Side-chain changes in a minibinder against BrxF

The target is BrxF, a P-loop-containing protein of the BREX-3 system from Moorella.

Target sequence: MLKIAMRTDELRKQIEAARSRYYRLLLIVGPFHSGKTQILLQLAQDAGCPYINLSLVLSQKLLEYPHRIRTLRLPRIVEAIIDDTVGDTVLLDNIEILFDPALQQDPLRLLQHISRTRTIVAAWSGKFEGRTL

Starting binder sequence: QKFKDFDDDEKIAKKLYKKLKKFQKKVGLTSDDPKALKKMVKDALDSKAPSKQELKAALAFQFLRYSDALQSSLSNAQKKKYKKLFKELIKIIQ

A model of the two together, with the target as the first chain:
Amino acid sequence: MLKIAMRTDELRKQIEAARSRYYRLLLIVGPFHSGKTQILLQLAQDAGCPYINLSLVLSQKLLEYPHRIRTLRLPRIVEAIIDDTVGDTVLLDNIEILFDPALQQDPLRLLQHISRTRTIVAAWSGKFEGRTL
Amino acid sequence: QKFKDFDDDEKIAKKLYKKLKKFQKKVGLTSDDPKALKKMVKDALDSKAPSKQELKAALAFQFLRYSDALQSSLSNAQKKKYKKLFKELIKIIQ
């Protein structure tokens, strides 16, 4: 698809509009291989926003924690990963790890909470049924 | 000409599989563990991720899940060796 530039322009407008919302969260919804990574990488380049490959970074971090305490620590671990970046907007790619039943997290609630203080643009590979952010 | 990037992802996955197979032999795991690791690498390759980032994410996540399945049967010394191997594998895929 040769529409990435049009998608990033629209996303930049939505990012600006989201800054006034209670949850500053934007989801790019689509299956694997739908171009979400390319869109986020282009946006990071054009707008200077930090890009985080969450499943890559978080998997490495979680190895340092015993399995039994990961559920309690996960929100703070994700917040720390994001807080290590600079800027008002953070781009999250590959968030499938948050859906792991072993972590016992509600991924949408977690992202909403984090998006109270930073604008979060997240690639979402799951289904999104009837909820407005 | 654009097909060359796809080859790099396959090479990375093959390196990860070989290192995990060596680790399984070092810790005396059964043949079922080599099949599980082979399945993990094959599932990541078969995801047909269109980008290196998607492949890295899929492999890292699958290796974490596999690590969790193994840790209940490992001694503390074996757990340290496995964590070191996992960190080395992450360095390979960045």
């Amino acid at each position: 698809m040769l529409k990435i530039a049009m998608r990033t322009d629209e996303l930049r407008k939505q990012i600006e509009a989201a800054r006034s919302r209670y949850y500053r969260l934007l989801l790019i919804v689509g299956p694997f291989h739908s171009g979400k990574t390319q869109i986020l990488l282009q946006l990071a380049q054009d707008a200077g926003c930090p890009y985080i490959n969450l499943s890559l970074v978080l998997s490495q971090k979680l190895l340092e924690y015993p399995h039994r305490i990961r559920t309690l620590r996960l929100p703070r671990i994700v917040e720390a990963i994001i807080d290590d970046t600079v800027g008002d907007t953070v781009l999250l790619d590959n968030i499938e790890i948050l859906f792991d039943p072993a972590l016992q997290q509600d991924p949408l609630r977690l992202l909403q909470h984090i998006s109270r203080t930073r604008t979060i643009v997240a690639a979402w590979s799951g289904k999104f049924e009837g909820r407005t952010l | 000409q654009k097909f060359k990037d796809f080859d790099d992802d396959e090479k990375i996955a093959k390196k990860l599989y070989k290192k995990l197979k060596k680790f399984q032999k070092k810790v005396g795991l059964t043949s079922d563990d080599p099949k599980a690791l082979k399945k993990m690498v094959k599932d990541a390759l078969d995801s047909k991720a269109p980008s290196k980032q998607e492949l890295k994410a899929a492999l890292a996540f699958q290796f974490l899940r596999y690590s969790d399945a193994l840790q209940s049967s490992l001694s503390n010394a074996q757990k340290k060796k496995y964590k070191k191997l996992f960190k080395e594998l992450i360095k390979i895929i960045q």

All structures and binding outcomes here come from computer predictions, not from lab measurements.

The first design changes the binder's third helix with Glu54Gln and Asp68Gln. Glu54 only grazes the target around His33 and Thr37, while Asp68 lies against target His67 and forms a salt bridge with Arg70. It comes out far behind the start in the prediction, with no reliable docking. Losing the acid beside Arg70 is a plausible cause, but both changes remove a negative charge, so either could matter.

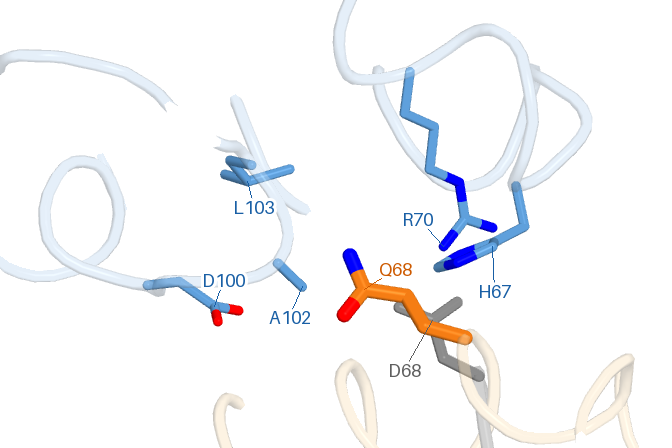
Asp68Gln near target His67, Arg70 and Asp100, with the old side chain gray, the new one orange and target residues blue. In every panel, a dashed line is a polar contact in that particular model; some don't hold up in repeat predictions, and the text doesn't count them.

Again from the start, the next design combines Asp68Pro, at that salt-bridging position, with Gln71Glu, where the glutamine has no steady target contact. The modelled interaction gets much stronger, and this becomes the running best. Pro68 still rests against target His67, Glu71 takes over the salt bridge to Arg70, and binder Ser67 gains a hydrogen bond to that arginine. The acid has moved about a turn along the helix, where it may suit Arg70 better, though the proline's share cannot be separated out.

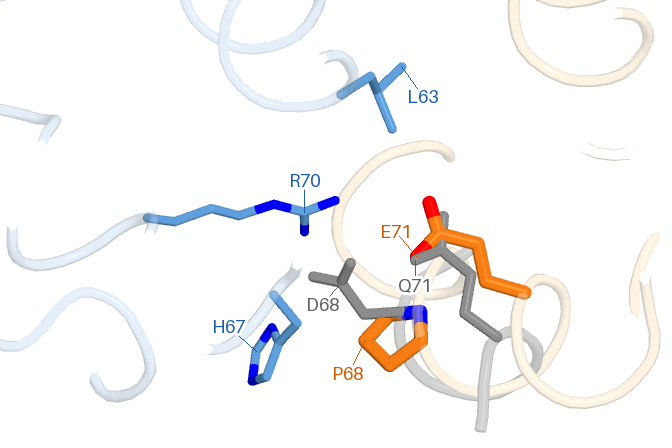
Asp68Pro and Gln71Glu beside target Leu63, His67 and Arg70.

Next come Gln1Lys, at the binder's tip and without a lasting target contact, and Phe63Tyr, whose ring just brushes target Leu63. The design falls far behind the running best in the prediction and has no dependable placement. The added hydroxyl might be unwelcome in a greasy spot, but such faint contacts do not explain the drop.

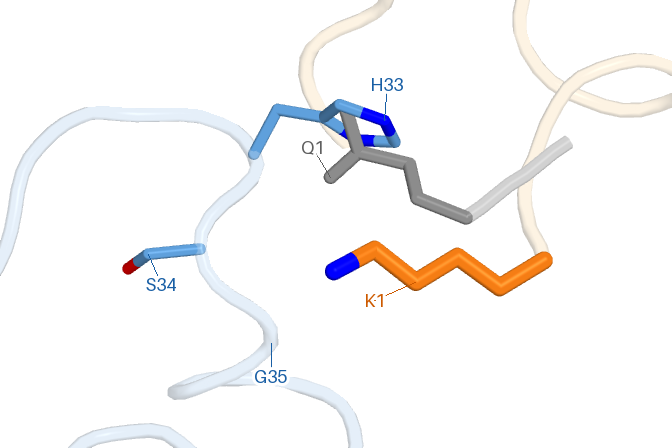
Gln1Lys with target His33, Ser34 and Gly35.

Ala57Glu and Ala60Leu enlarge two small residues on the binder's third helix. Ala57 sits against target Asn94, while Ala60 touches target Leu56 and makes a backbone hydrogen bond with Ser59. The modelled interaction becomes much weaker, and the complex cannot be placed with confidence. The helix probably lies too close to the target here for one or both larger side chains.

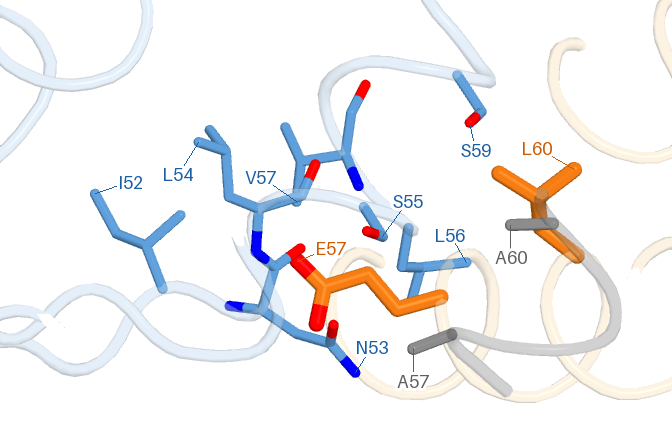
Ala57Glu and Ala60Leu laid onto the earlier design's pose, near target Asn53, Ser55, Leu56 and Ser59.

Another design pairs Lys48Glu with Lys87Tyr. Binder Lys48, in a loop, has a backbone hydrogen bond to target His33, and Lys87, in the fourth helix, hardly reaches target Gln60. This one comes out behind in the prediction. Tyr87 now leans on Gln60, but Glu48 contacts target Phe32 in place of His33, and binder Gln53 loses touch with target Tyr51. A loosened hold at the loop may outweigh anything the tyrosine adds.

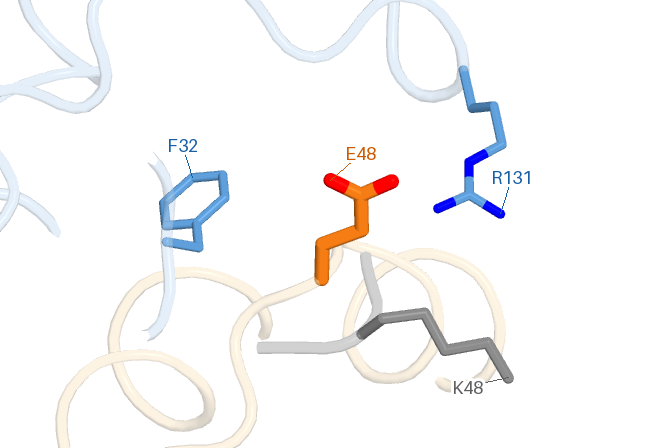
Lys48Glu near target Phe32 and Arg131, with the old binder laid onto the new pose.

Pro50Ser, in the same binder loop, replaces a proline that rests on target Phe32 and His33. It comes out ahead in the prediction and becomes the running best. Ser50 keeps only the His33 contact, while farther away binder Lys83 meets target Leu63 and binder Glu54 leaves target Thr37. Serine frees the backbone from proline's ring, which may let the binder settle better, though the contacts alone give no clear reason.

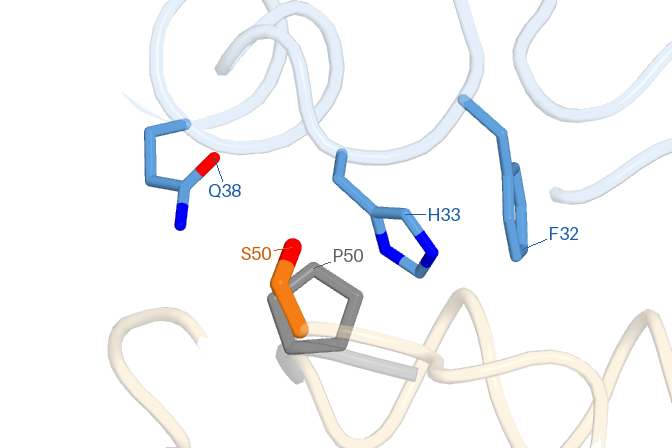
Pro50Ser beside target Phe32, His33 and Gln38.

The following design makes Lys56Gln and Phe61Ile in the binder's third helix. Lys56 lies against target Leu56, and Phe61 against target Ile97 and Asp100. The modelled interaction gets stronger, so both changes join the running best. Gln56 keeps the leucine contact, Ile61 nestles among target Ser55, Glu96 and Ile97, and binder Arg65 gains a salt bridge to Asp100, although hydrogen bonds to target Asn53 and Ser59 are lost. Removing the ring may give the arginine access to Asp100, but neither change is tested alone.

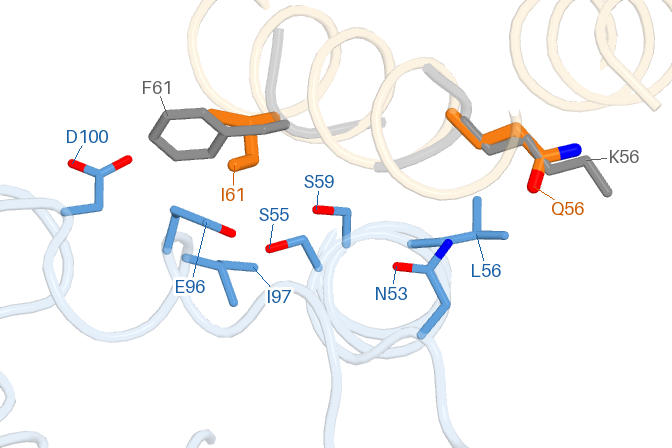
Lys56Gln and Phe61Ile among target Ser55, Leu56, Glu96, Ile97 and Asp100.

Gln1Asn shortens the binder's first residue, which has no regular partner on the target. The prediction is essentially unchanged, and the running best stays. Asn1 finds no partner either, as might be expected of a chain end outside the interface.

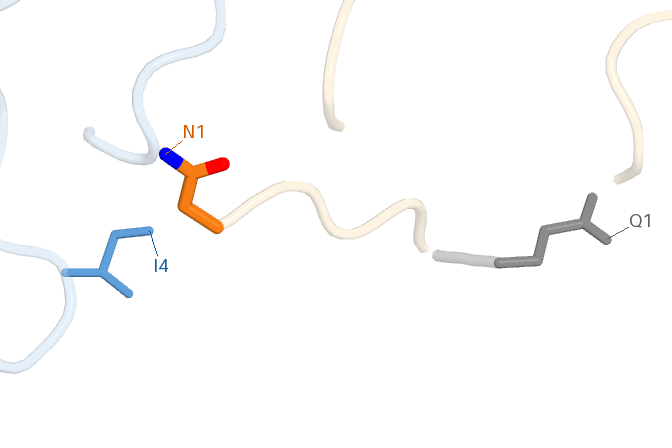
Gln1Asn near target Ile4, with the old binder laid onto the new pose.

Ser51Ala removes a hydroxyl from a binder loop residue that only skims target Thr37. The modelled interaction gets far weaker, and no trustworthy docking remains. So light a contact does not explain this. Serines just before a helix often cap it with a hydrogen bond, so Ser51 may be shaping the binder itself.

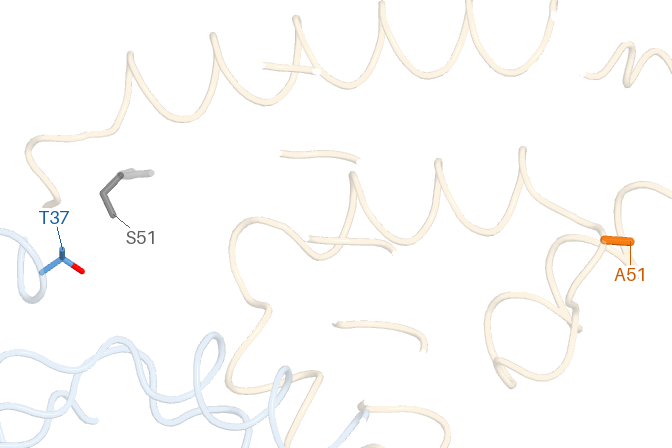
Ser51Ala laid onto the earlier design's pose, beside target Thr37.

Gly28Lys changes a binder loop residue with no steady target contact. It comes with Gln53Glu, where the glutamine lies against target Thr37 and Tyr51 and has a backbone hydrogen bond with Asn53. The design is level with the running best in the prediction and is not kept. Lys28 stays clear of the target, while Glu53 retains those contacts and adds a backbone hydrogen bond with target Asn94. Glutamate's similar shape probably lets it do the same job.

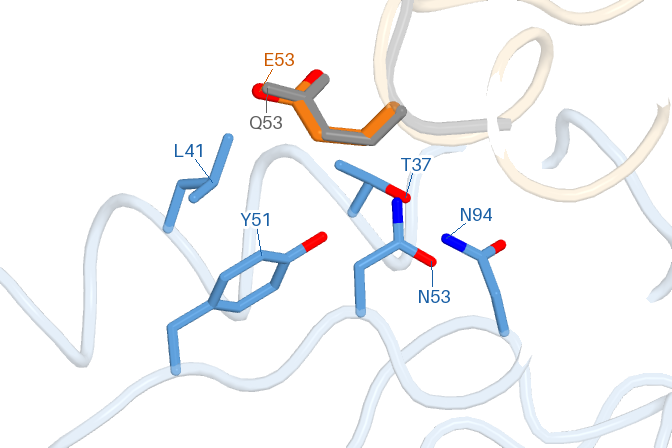
Gln53Glu among target Thr37, Tyr51, Asn53 and Asn94.

Ala49Gln and Ser50His put larger residues into the binder loop, where Ala49 grazes target His33 and Ser50 rests against it. The design lands far behind in the prediction. The binder shifts, both new residues make only glancing contact with His33, and its Arg65 loses the salt bridge to target Asp100. Extra bulk in the loop may be disturbing the fit well beyond it.

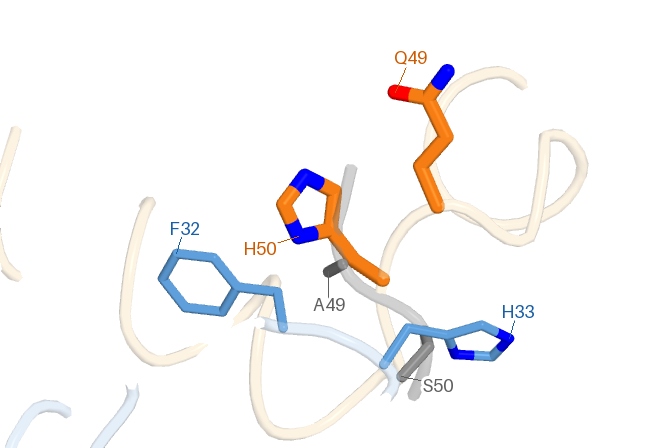
Ala49Gln and Ser50His beside target Phe32 and His33.

Ala49Ile then changes only the binder alanine that brushes target His33. The modelled interaction is much weaker. Ile49 gains no better contact, so the interface offers no direct explanation. Together with the previous design, this suggests that the loop's shape needs a small residue at 49.

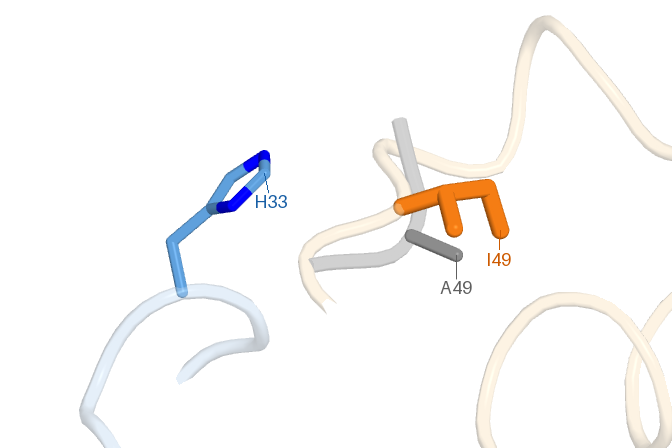
Ala49Ile beside target His33.

Lys48Gly and Ser50Ala trim two binder residues that both touch target His33, the lysine also through its backbone hydrogen bond. The prediction puts this design far behind. Ala50 still meets His33, but Gly48 merely grazes target Phe32. Binder Arg65 swaps target Asp100 for Glu129, and binder Glu71 loses its snug contact with target Pro66 and His67. As with Lys48Glu, the hydrogen bond to His33 is gone, which hints that it helps align the binder, though position 48 is never changed alone.

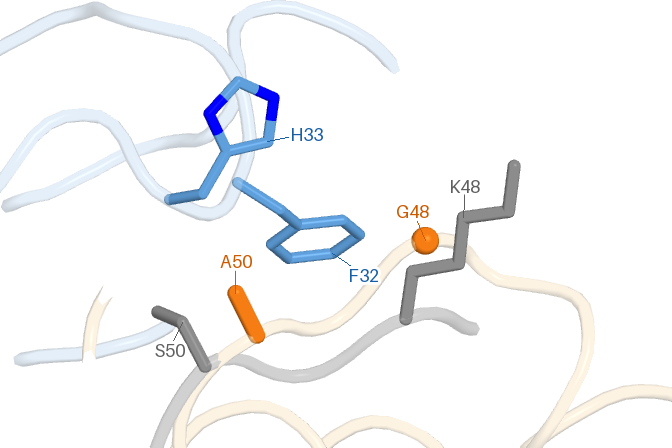
Lys48Gly and Ser50Ala near target Phe32 and His33.

Lys83Glu reverses a charge in the binder's fourth helix, where the lysine lies along target Leu63 and Glu64 and forms a salt bridge with the latter. The modelled interaction holds about steady, and the change is not kept. Glu83 still touches Leu63, and binder Tyr82 joins it there. The lost salt bridge seems dispensable, or the new contact makes up for it.

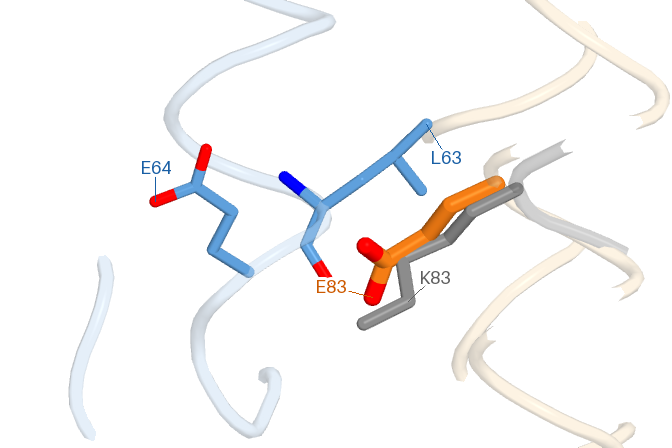
Lys83Glu beside target Leu63 and Glu64.

Gln53Val and Glu71Lys alter opposite ends of the binder's third helix. Gln53 contacts target Thr37, Tyr51 and Asn53, while Glu71 touches target Pro66, hydrogen bonds with His67 and forms the salt bridge to Arg70. The design comes out far behind in the prediction, without a credible docking. A lysine facing Arg70 would trade attraction for repulsion, though the short, branched valine could also be responsible.

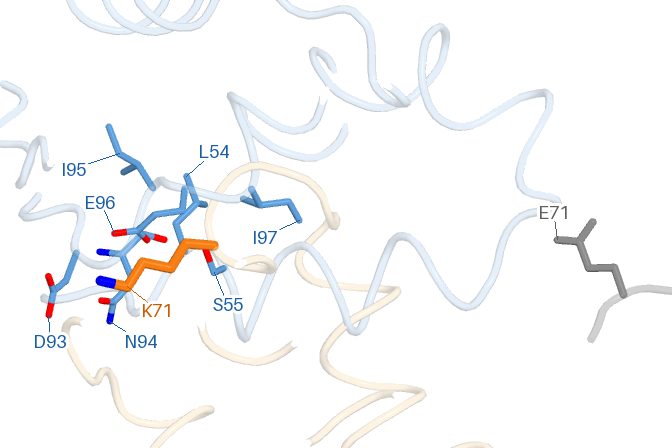
Glu71Lys laid onto the earlier design's pose, with target Ser55, Asn94, Glu96 and Ile97.

Phe86Trp enlarges a ring in the binder's fourth helix that lies across target Leu56, Gln60 and Leu63. The modelled interaction weakens. Trp86 touches the same residues, which suggests that phenylalanine already fills this spot and the bigger ring fits less comfortably.

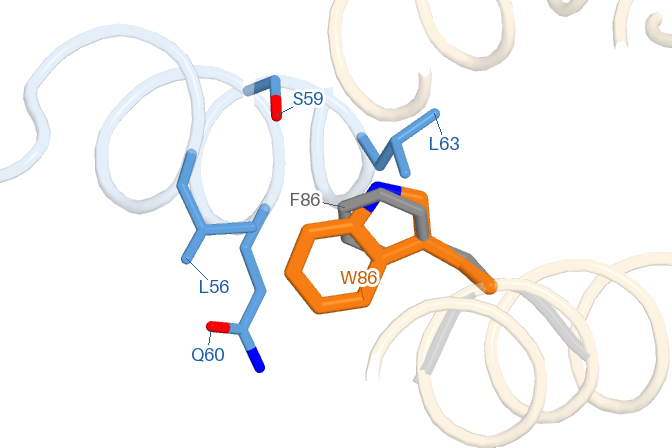
Phe86Trp against target Leu56, Ser59, Gln60 and Leu63.

Gln53Glu returns, at the binder position facing target Thr37, Tyr51 and Asn53, now with Met40Val, a second-helix residue lacking steady target contact. The result is a tie in the prediction, and the running best stands. Val40 stays off the target and Glu53 preserves the glutamine's contacts, again suggesting that either amide or acid will serve.

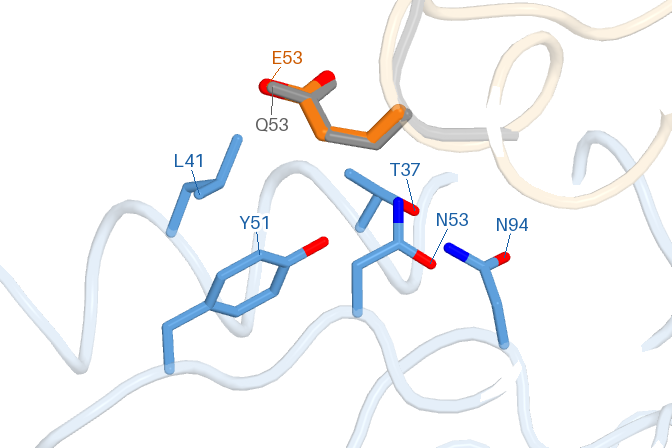
Gln53Glu with target Thr37, Leu41, Tyr51 and Asn53.

Gln56Ala and Pro68Ile replace binder residues that rest on target Leu56 and His67, respectively. The modelled interaction barely moves, so neither is carried forward. Ala56 only skims target Asn53 and Leu56, Ile68 keeps the His67 contact, and binder Glu71 loses its salt bridge to target Arg70. Both positions appear tolerant, unless the changes offset each other, and that bridge alone seems not to be essential.

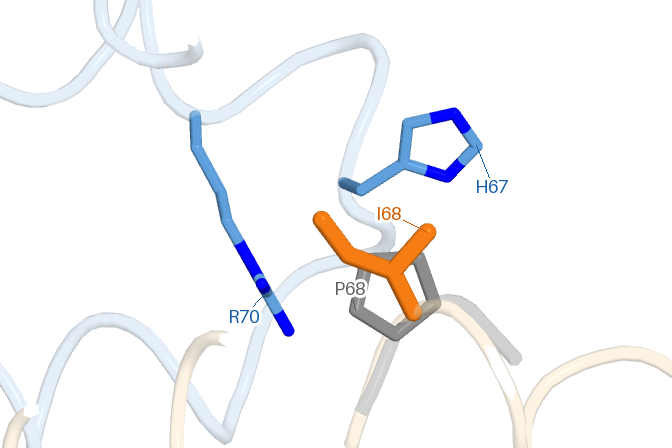
Pro68Ile beside target His67 and Arg70.

Ala60Leu is now paired with Lys83Arg. Binder Ala60 sits against target Leu56, and Lys83 contacts target Leu63 and pairs with Glu64. The modelled interaction gets far weaker, with no reliable placement. Since arginine keeps the charge at a position that even accepts glutamate, crowding by Leu60 is the likelier cause, and it would fit the earlier design containing that leucine too.

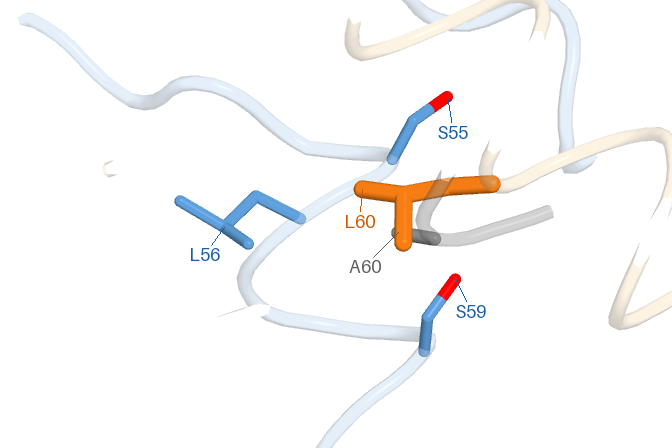
Ala60Leu near target Ser55, Leu56 and Ser59.

The best design overall carries Pro50Ser, Lys56Gln, Phe61Ile, Asp68Pro and Gln71Glu. It comes out far ahead of the start in the prediction, with a confidently modelled interface.

Final binder sequence: QKFKDFDDDEKIAKKLYKKLKKFQKKVGLTSDDPKALKKMVKDALDSKASSKQELQAALAIQFLRYSPALESSLSNAQKKKYKKLFKELIKIIQ

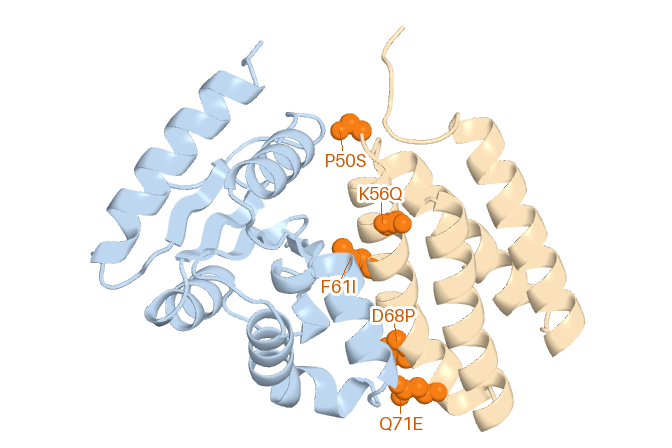
The final complex, with the target pale blue, the binder pale orange and side chains that differ from the start as orange spheres.

For this target, the predictions favor a helix lying close along the surface, with the binder's small Ala57 and Ala60 facing target Asn94 and Leu56. Binder Ile61, Leu64, Phe86 and Ile90 supply nonpolar cover for the patch around target Leu56, Leu63 and Ile97. Around it, the favored arrangement has binder Glu71 by target His67 and Arg70, binder Arg65 by target Asp100, and glutamine or glutamate at binder position 53 against target Thr37 and Tyr51. At target His33, the predictions prefer a binder loop of Lys48, Ala49, Ser50 and Ser51, while binder positions 56, 68 and 83 look more forgiving.

The predictions argue against a bulky residue at binder position 49, alanine at 51 and tryptophan at 86. With less certainty, because those changes come in pairs, they also argue against enlarging 57 or 60, replacing Lys48, or putting a positive charge at 71.